# Reshaping a minibinder for a Sphingobacteriaceae PH domain-containing protein

The target is a PH domain-containing protein from Sphingobacteriaceae.

Target sequence: MRANLTREDFEEWLFAMSEKLEEFTNFFEQETSKKLSYSPQSIDDVEEWLLVKFSSTEEILKAEHQYTLDLVSRYIGETFRENLRGKWDIDLEHEKDIYYHLPVVVADKGSRPIAPYPLITASVNKRGGSYIGAVLNHALRGGN

Starting binder, our first reference: MADELIKRFVRALRENRDDPDFQDELINLAYIRLMQAGHPEAVKIKRRLYEGMAAGSFDGFLQ

Structure prediction before any mutation:
């Protein structure tokens, strides 16, 4: 994320969403022979692929992977958005917010924002293969 | 210095001791922020945060 991100930058990011989602899902199907469906199972498929492609959080955060990280982040976030009936948002005003300058999905009231970027890096770090799926399933149950 | 950023995340970690999945997210988000800032100790700080999570204490970050 850039330090000088603006509302216009975020709107442009959103404007490209359907195109970038299609790019990623087509790439993923070519790479893995699995068709993505914005479902919990598809989250597990993407998570498994992340662990095969990236050996560590240090690796996935390299500059050469930032485009891929953006595509995966869009897909993960859009899956959460569809399943939770949420919306994309960003905090550009509160510097002390932990999600400041990160695209998030906001579900219904009382819910913590869902930030795909740290979910992906946590998944790659833990290497369990079911981290992101568990977060989604917990959110679907209303997140006690 | 990144001290204020680390303190903010430590506060969040302390407030969420009962949610280890969220603590994992928080530690990795702190790591992302340190990497974005070019912090030379980002990997070491991530490790120390996980040590604090396992020990149930982050007192080492208050000094």
């Amino acid at each position: 994320m850039r330090a000088n991100l603006t509302r216009e930058d975020f709107e442009e990011w959103l404007f490209a969403m359907s195109e970038k989602l299609e790019e990623f899902t087509n790439f993923f199907e070519q790479e893995t022979s699995k068709k993505l469906s914005y479902s919990p199972q598809s989250i597990d498929d993407v998570e498994e692929w992340l662990l095969v492609k990236f050996s560590s959080t240090e690796e996935i955060l390299k500059a050469e992977h930032q485009y891929t990280l953006d595509l995966v982040s869009r897909y993960i976030g859009e899956t959460f958005r569809e399943n939770l009936r949420g919306k994309w948002d960003i905090d550009l005003e509160h510097e002390k917010d932990i999600y400041y300058h990160l695209p998030v999905v906001v579900a219904d009231k009382g819910s913590r924002p869902i930030a795909p970027y740290p979910l992906i890096t946590a998944s790659v770090n833990k290497r369990g293969g079911s981290y992101i799926g568990a977060v989604l399933n917990h959110a679907l149950r209303g997140g006690n | 210095m990144a001290d204020e950023l680390i303190k903010r995340f430590v506060r969040a970690l302390r407030e969420n001791r009962d949610d280890p999945d969220f603590q994992d997210e928080l530690i990795n988000l702190a790591y992302i922020r340190l990497m974005q800032a070019g912090h030379p100790e980002a990997v070491k700080i991530k490790r120390r945060l996980y040590e604090g999570m396992a020990a149930g204490s982050f007192d080492g970050f208050l000094q």

Every structure and effect here is computed rather than measured, resting on how a predictive model builds and rates the interface.

## 1. Arg8Pro + Phe22Trp + Tyr31Leu + Arg33Asn

What happens when the binder takes a proline in helix 1 and three replacements in helix 2?

Result: The modelled interaction gets much weaker. In the reference, binder Arg8 and Arg33 hydrogen-bond to the target backbone, the first at Lys96 and the second at Ile98 and Tyr100. Binder Tyr31 bonds to target Glu58, and Phe22 rests against target Arg112. The mutant cannot be placed reliably, so lost bonds and a proline-distorted helix are only plausible causes.

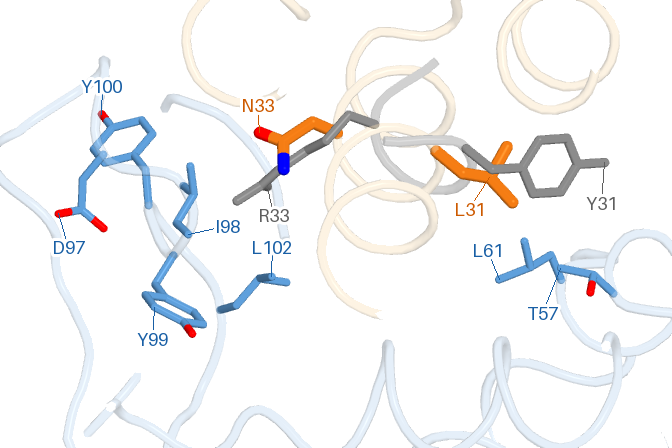
Tyr31Leu + Arg33Asn, with old side chains gray, new ones orange and target residues, including Thr57, Leu61, Ile98 and Tyr100, blue. These views use one predicted model apiece and draw its polar contacts as dashes; only those that persist from model to model count as bonds in the text.

## 2. Glu25Gln + Ile32Val

Does helix 2 notice losing a negative charge and a methyl group?

Result: The modelled interaction is about the same, and the reference stays. Gln25 gives up glutamate's hydrogen bond to target Tyr99 but still bonds to target Tyr131. Val32 keeps target Leu61 and Thr121 while losing Tyr117 and Pro118. A new bond from binder Asn16 to target Arg112 may help offset the losses.

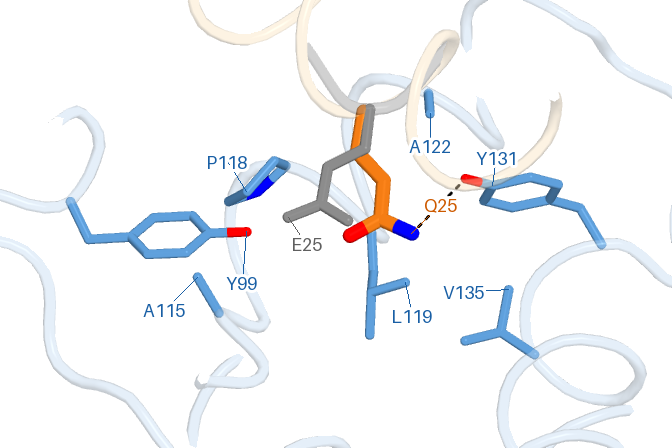
Glu25Gln with target Tyr99, Pro118, Leu119 and Tyr131.

## 3. Phe9Lys + Phe22Gln + Leu26Met + Arg33Gln

Suppose two phenylalanines turn polar, a leucine becomes methionine and an arginine becomes glutamine. What would you expect?

Result: A far weaker modelled interaction, with no dependable binding geometry. Binder Phe9 originally covers target Ile98, which Leu26 only grazes, and Phe22 lies against target Arg112. Removing both rings probably sacrifices packing, while Gln33 may be too short for arginine's bonds to the target backbone.

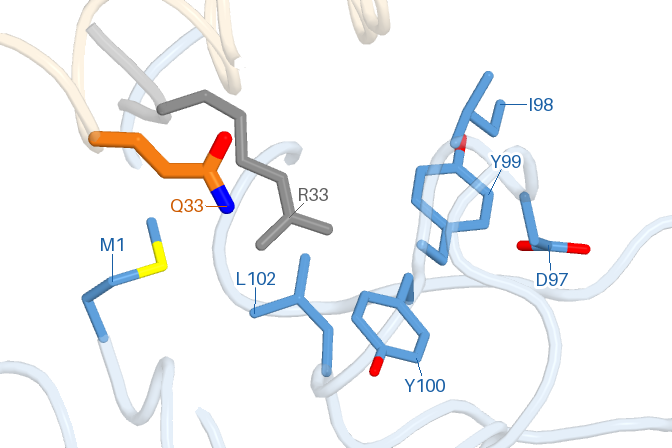
Arg33Gln with target Ile98, Tyr99, Tyr100 and Leu102.

## 4. Gln36Glu + Ser57Asp

What do two added negative charges do, one in helix 2 and one in a binder loop?

Result: The modelled interaction gets stronger, and this mutant becomes the reference. The contacts do not explain why. Gln36 only brushes target Met1, Ser57 has no lasting partner, and neither new residue holds a steady contact. Elsewhere, binder Tyr31 loses its packing against target Thr57.

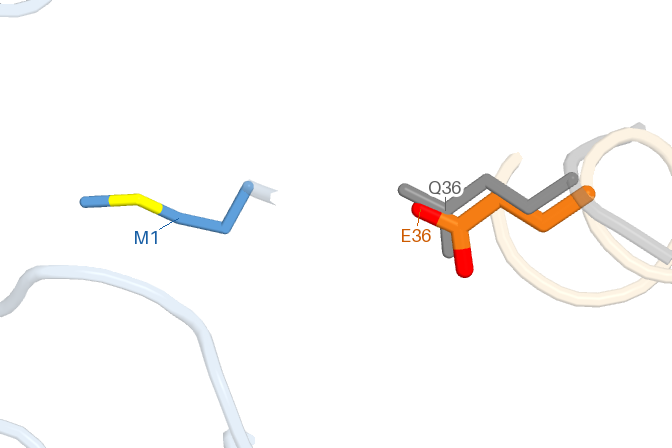
Gln36Glu with target Met1.

## 5. Asp19Asn + Arg33Tyr

How does the binder fare with a loop acid neutralized and a ring at position 33?

Result: Its modelled interaction weakens. Asp19 forms a salt bridge with target Arg112, which neutral asparagine cannot reproduce. Tyr33 keeps the bond to the backbone of target Ile98 but loses target Tyr100 and Leu102. Either replacement could be responsible.

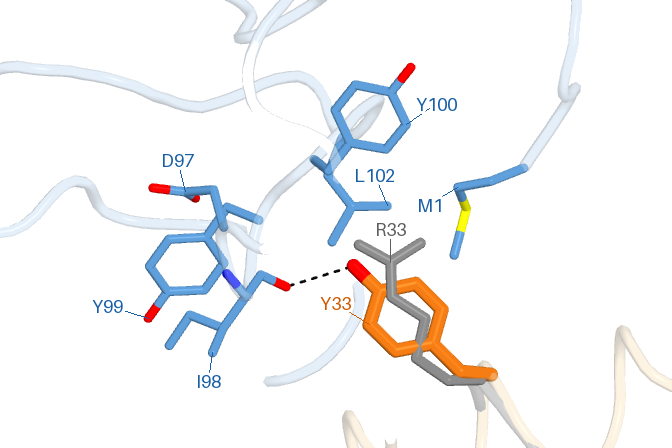
Arg33Tyr with target Ile98, Tyr100 and Leu102.

## 6. Asn28Tyr + Ile32Leu

What if the middle of helix 2 gains a ring and shifts a side-chain branch?

Result: The modelled interaction becomes much weaker. Tyr28 leaves target Ala122 and reaches Thr57 and Asn125, hydrogen-bonding to the threonine. Leu32 trades target Pro118 and Thr121 for Tyr117. Farther off, binder Arg8 and Glu25 lose their bonds to target Lys96 and Tyr99, respectively. Although other contacts appear, the new shapes may shift how the whole binder sits.

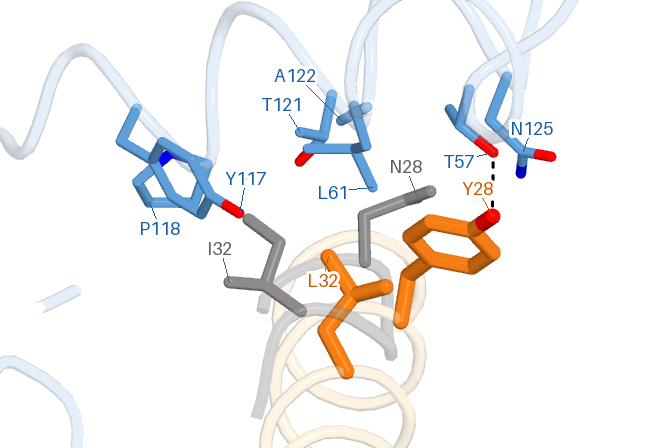
Asn28Tyr + Ile32Leu with target Thr57, Leu61, Pro118 and Thr121.

## 7. Phe9Trp + Asp19Phe + Asn28Lys + Leu29Met

How does the target respond to four larger or longer binder side chains?

Result: The modelled interaction weakens sharply, and the mutant's placement is uncertain. In the reference, Leu29 nestles among target Ile98, Tyr99, Leu102 and Pro118, with Phe9 also on target Ile98 and Asn28 on target Thr121 and Ala122. The replacements may crowd this largely nonpolar surface, and Phe19 cannot form the salt bridge to target Arg112.

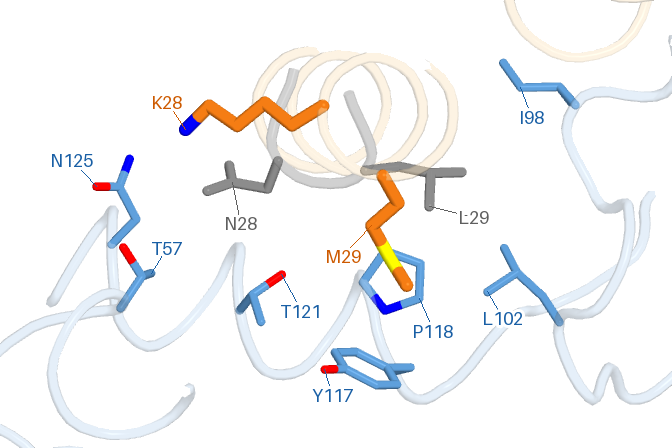
Asn28Lys + Leu29Met with target Ile98, Leu102, Pro118 and Thr121.

## 8. Asp19Ala + Arg33Trp

Back at binder positions 19 and 33, what about alanine and tryptophan?

Result: This pair makes the modelled interaction much weaker. Ala19 loses contact with target Arg112. Trp33 lies against target Tyr100 and Leu102 and still bonds to the Ile98 backbone, but the bond to Tyr100 is gone. Aromatic packing apparently does not repay the missing polar interactions.

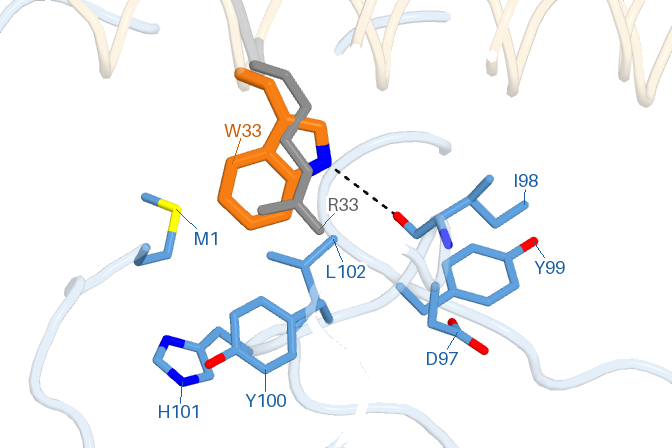
Arg33Trp with target Ile98, Tyr100, His101 and Leu102.

## 9. Asn16Tyr + Leu26Tyr + Leu29Val + Lys46Arg

Where do two tyrosines, a valine and a swap of basic residues take us?

Result: To a far weaker modelled interaction, with no trustworthy arrangement to inspect. Binder Asn16 and Leu26 have only glancing contacts in the reference, whereas Lys46 bonds to target Thr57 and Asn125 and pairs with target Glu58. Arginine keeps that charge but changes the geometry, and Val29 may underfill leucine's site.

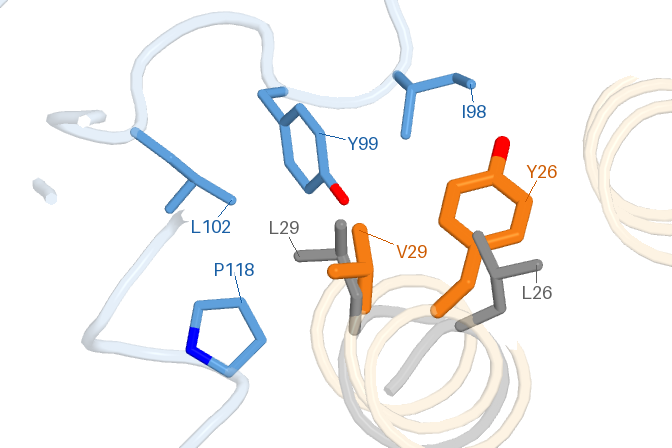
Leu26Tyr + Leu29Val with target Ile98, Tyr99, Leu102 and Pro118.

## 10. Phe9His + Asp21Leu + Phe22Tyr + Val43Leu

What follows when two rings are altered, and an aspartate and a valine both become leucine?

Result: The modelled interaction strengthens, and all four replacements enter the reference. Leu21 retains aspartate's packing and backbone hydrogen bond with target Tyr131, and adds target Ala134 and Val135. His9, Tyr22 and Leu43 largely repeat their predecessors' contacts, while binder Leu26 settles onto target Ile98. Matching leucine to a nonpolar patch is a likely contributor, though no mutant isolates it.

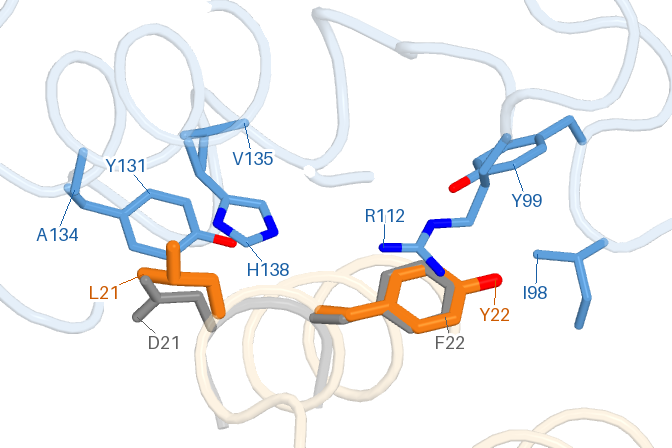
Asp21Leu + Phe22Tyr with target Arg112, Tyr131, Ala134 and Val135.

## 11. Asp19Ser + Glu25Asp + Leu26Phe + Arg33His

What if three polar side chains shorten while binder position 26 turns aromatic?

Result: The modelled interaction is much weaker, and no convincing complex emerges. Ser19 lacks the charge that pairs with target Arg112. Asp25 may fall short of target Tyr99, His33 may miss the target backbone, and Phe26 may fit target Ile98 less well than leucine does.

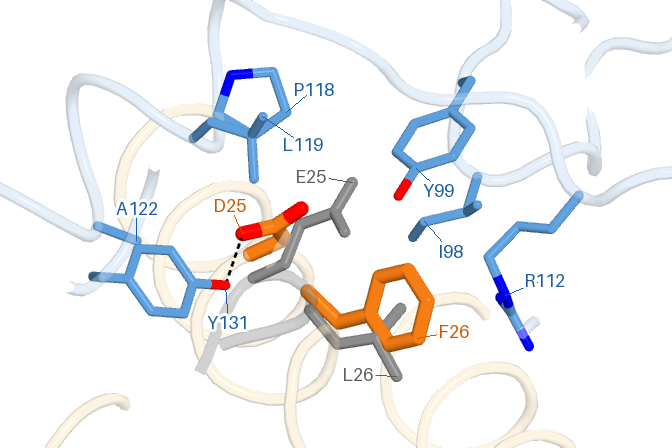
Glu25Asp + Leu26Phe with target Ile98, Tyr99, Pro118 and Tyr131.

## 12. Glu25Lys + Arg33Ser

Now reverse the charge at binder position 25 and put serine at 33. Which way does it go?

Result: The modelled interaction gets weaker. Lys25 touches target Val135 in place of Tyr99, Pro118, Leu119 and Tyr131, and Ser33 holds none of arginine's contacts. Binder Leu21 also moves from target Tyr131 and Ala134 toward His138, suggesting that helix 2 slips without these polar anchors.

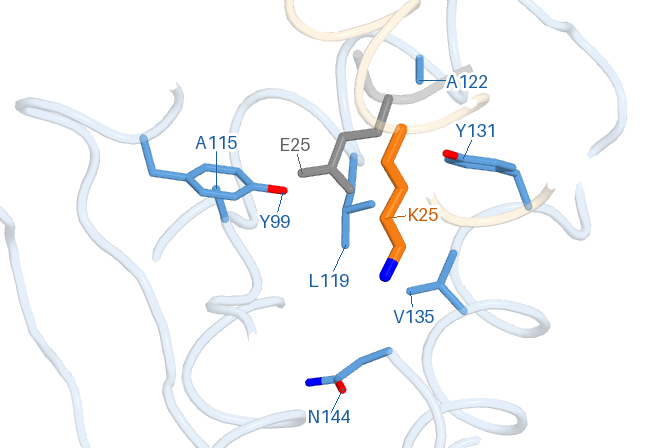
Glu25Lys with target Tyr99, Leu119, Tyr131 and Val135.

## 13. Leu26Phe + Tyr50Phe

One phenylalanine adds bulk to helix 2, and another removes a hydroxyl from helix 3. What is the net effect?

Result: A large weakening of the modelled interaction. Phe50 cannot make tyrosine's hydrogen bond to target Asn125. Phe26 keeps target Ile98 and adds Tyr99, but neighboring binder Glu25 loses target Leu119 and its backbone bond with target Tyr131. The missing hydroxyl, displacement by the ring, or both may be at work.

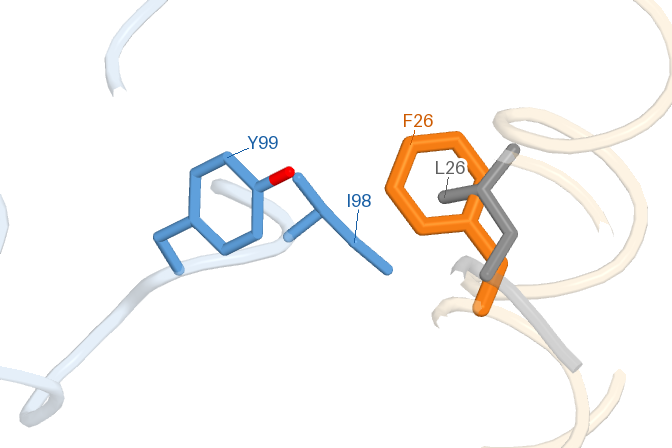
Leu26Phe with target Ile98 and Tyr99.

## 14. Arg8Glu + Asn16Tyr

What comes of a charge reversal in helix 1 plus a tyrosine in the following loop?

Result: The modelled interaction comes out weaker. Glu8 touches target Lys96, as arginine does, but forms no salt bridge despite the opposite charges. Binder position 16 still only skims target Arg112. The cost may be indirect, since binder Tyr31, Ile32 and Arg33 lose packing against target Leu61, Pro118 and Leu102, respectively.

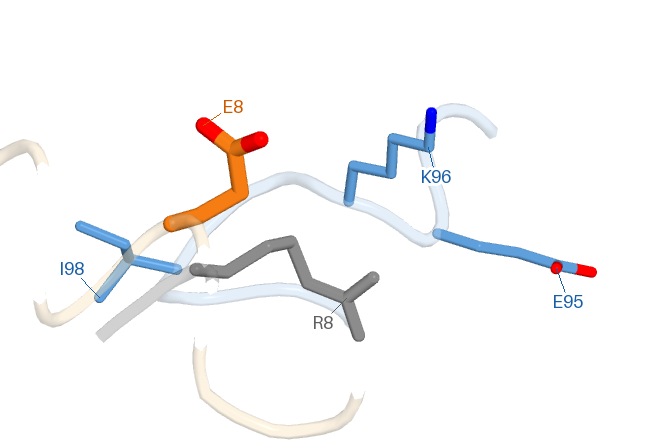
Arg8Glu with target Glu95, Lys96 and Ile98.

## 15. Tyr31His + Met35Val

How about two smaller side chains, a turn apart on helix 2?

Result: The modelled interaction grows stronger, making this mutant the reference. His31 has only slight contact with target Thr57, Glu58 and Leu61, where tyrosine packs against all three and bonds to the glutamate. Val35 keeps methionine's contact with target Leu61, and binder Asn28 loses target Asn125. These contacts leave the gain unexplained.

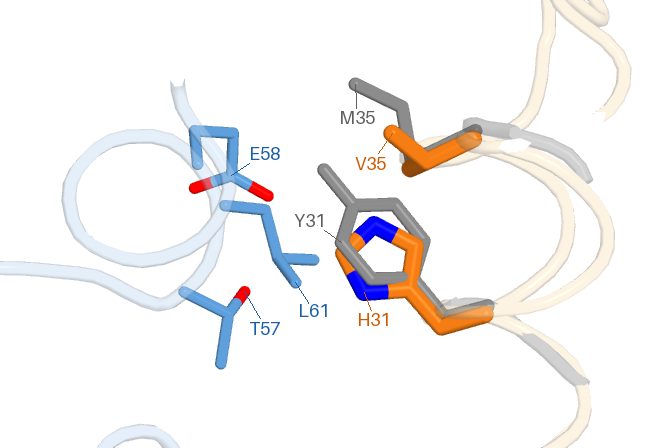
Tyr31His + Met35Val with target Thr57, Glu58 and Leu61.

## 16. Glu25Gln + Asn28Ala

What does glutamine at binder position 25 do when paired with alanine at 28?

Result: The modelled interaction is essentially unchanged, so the reference stands. Gln25 again loses target Tyr99 while bonding to Tyr131, and Ala28 keeps target Ala122 while trading Thr121 for Pro118. Binder Tyr50 loses its bond to target Asn125, but new bonds from binder Tyr22 to target Tyr99 and binder Asn16 to target Arg112 may compensate.

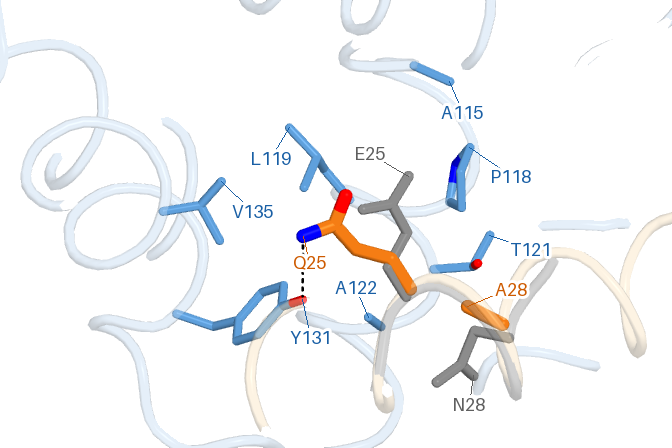
Glu25Gln + Asn28Ala with target Pro118, Leu119, Ala122 and Tyr131.

## What does this target want from a binder?

The best design is mutant 15, carrying Phe9His + Asp21Leu + Phe22Tyr + Tyr31His + Met35Val + Gln36Glu + Val43Leu + Ser57Asp. Its interface is confidently predicted, and its modelled interaction is much stronger than the starting binder's.

Final sequence: MADELIKRHVRALRENRDDPLYQDELINLAHIRLVEAGHPEALKIKRRLYEGMAAGDFDGFLQ

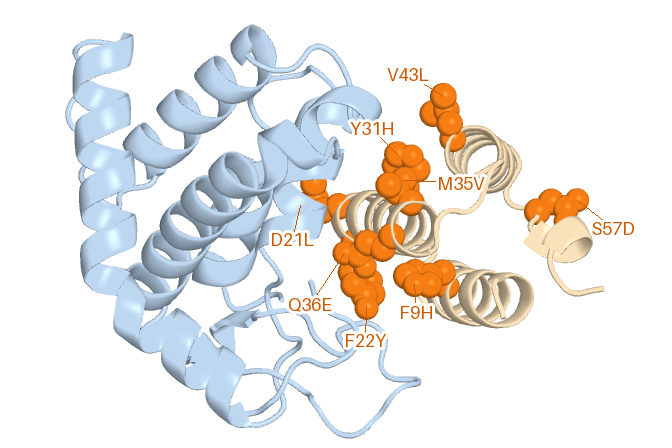
The final complex, with the target pale blue, the binder pale orange and side chains that differ from the start as orange spheres.

The predictions favor a binder whose helix 2 lays aliphatic side chains along the target: Leu21 on target Tyr131, Ala134 and Val135, Leu29 among target Ile98, Tyr99, Leu102 and Pro118, and Ile32 and Val35 on target Leu61. Rings at binder positions 9 and 22 cover target Ile98 and Arg112.

Around that core, they favor keeping the polar contacts. Binder Arg8 and Arg33 reach the target backbone, Asp19 and Asp24 pair with target Arg112 and Lys126, and binder Lys46 and Tyr50 bond to target Asn125. Binder position 25 appears to accept glutamate or glutamine, 28 asparagine or alanine, and 32 isoleucine or valine.

The predictions disfavor mutants that replace binder Arg8, Asp19, Leu26, Leu29 or Arg33, enlarge position 28, or put aspartate or lysine at 25. Every mutant combines replacements, so each of these preferences is an inference about its position.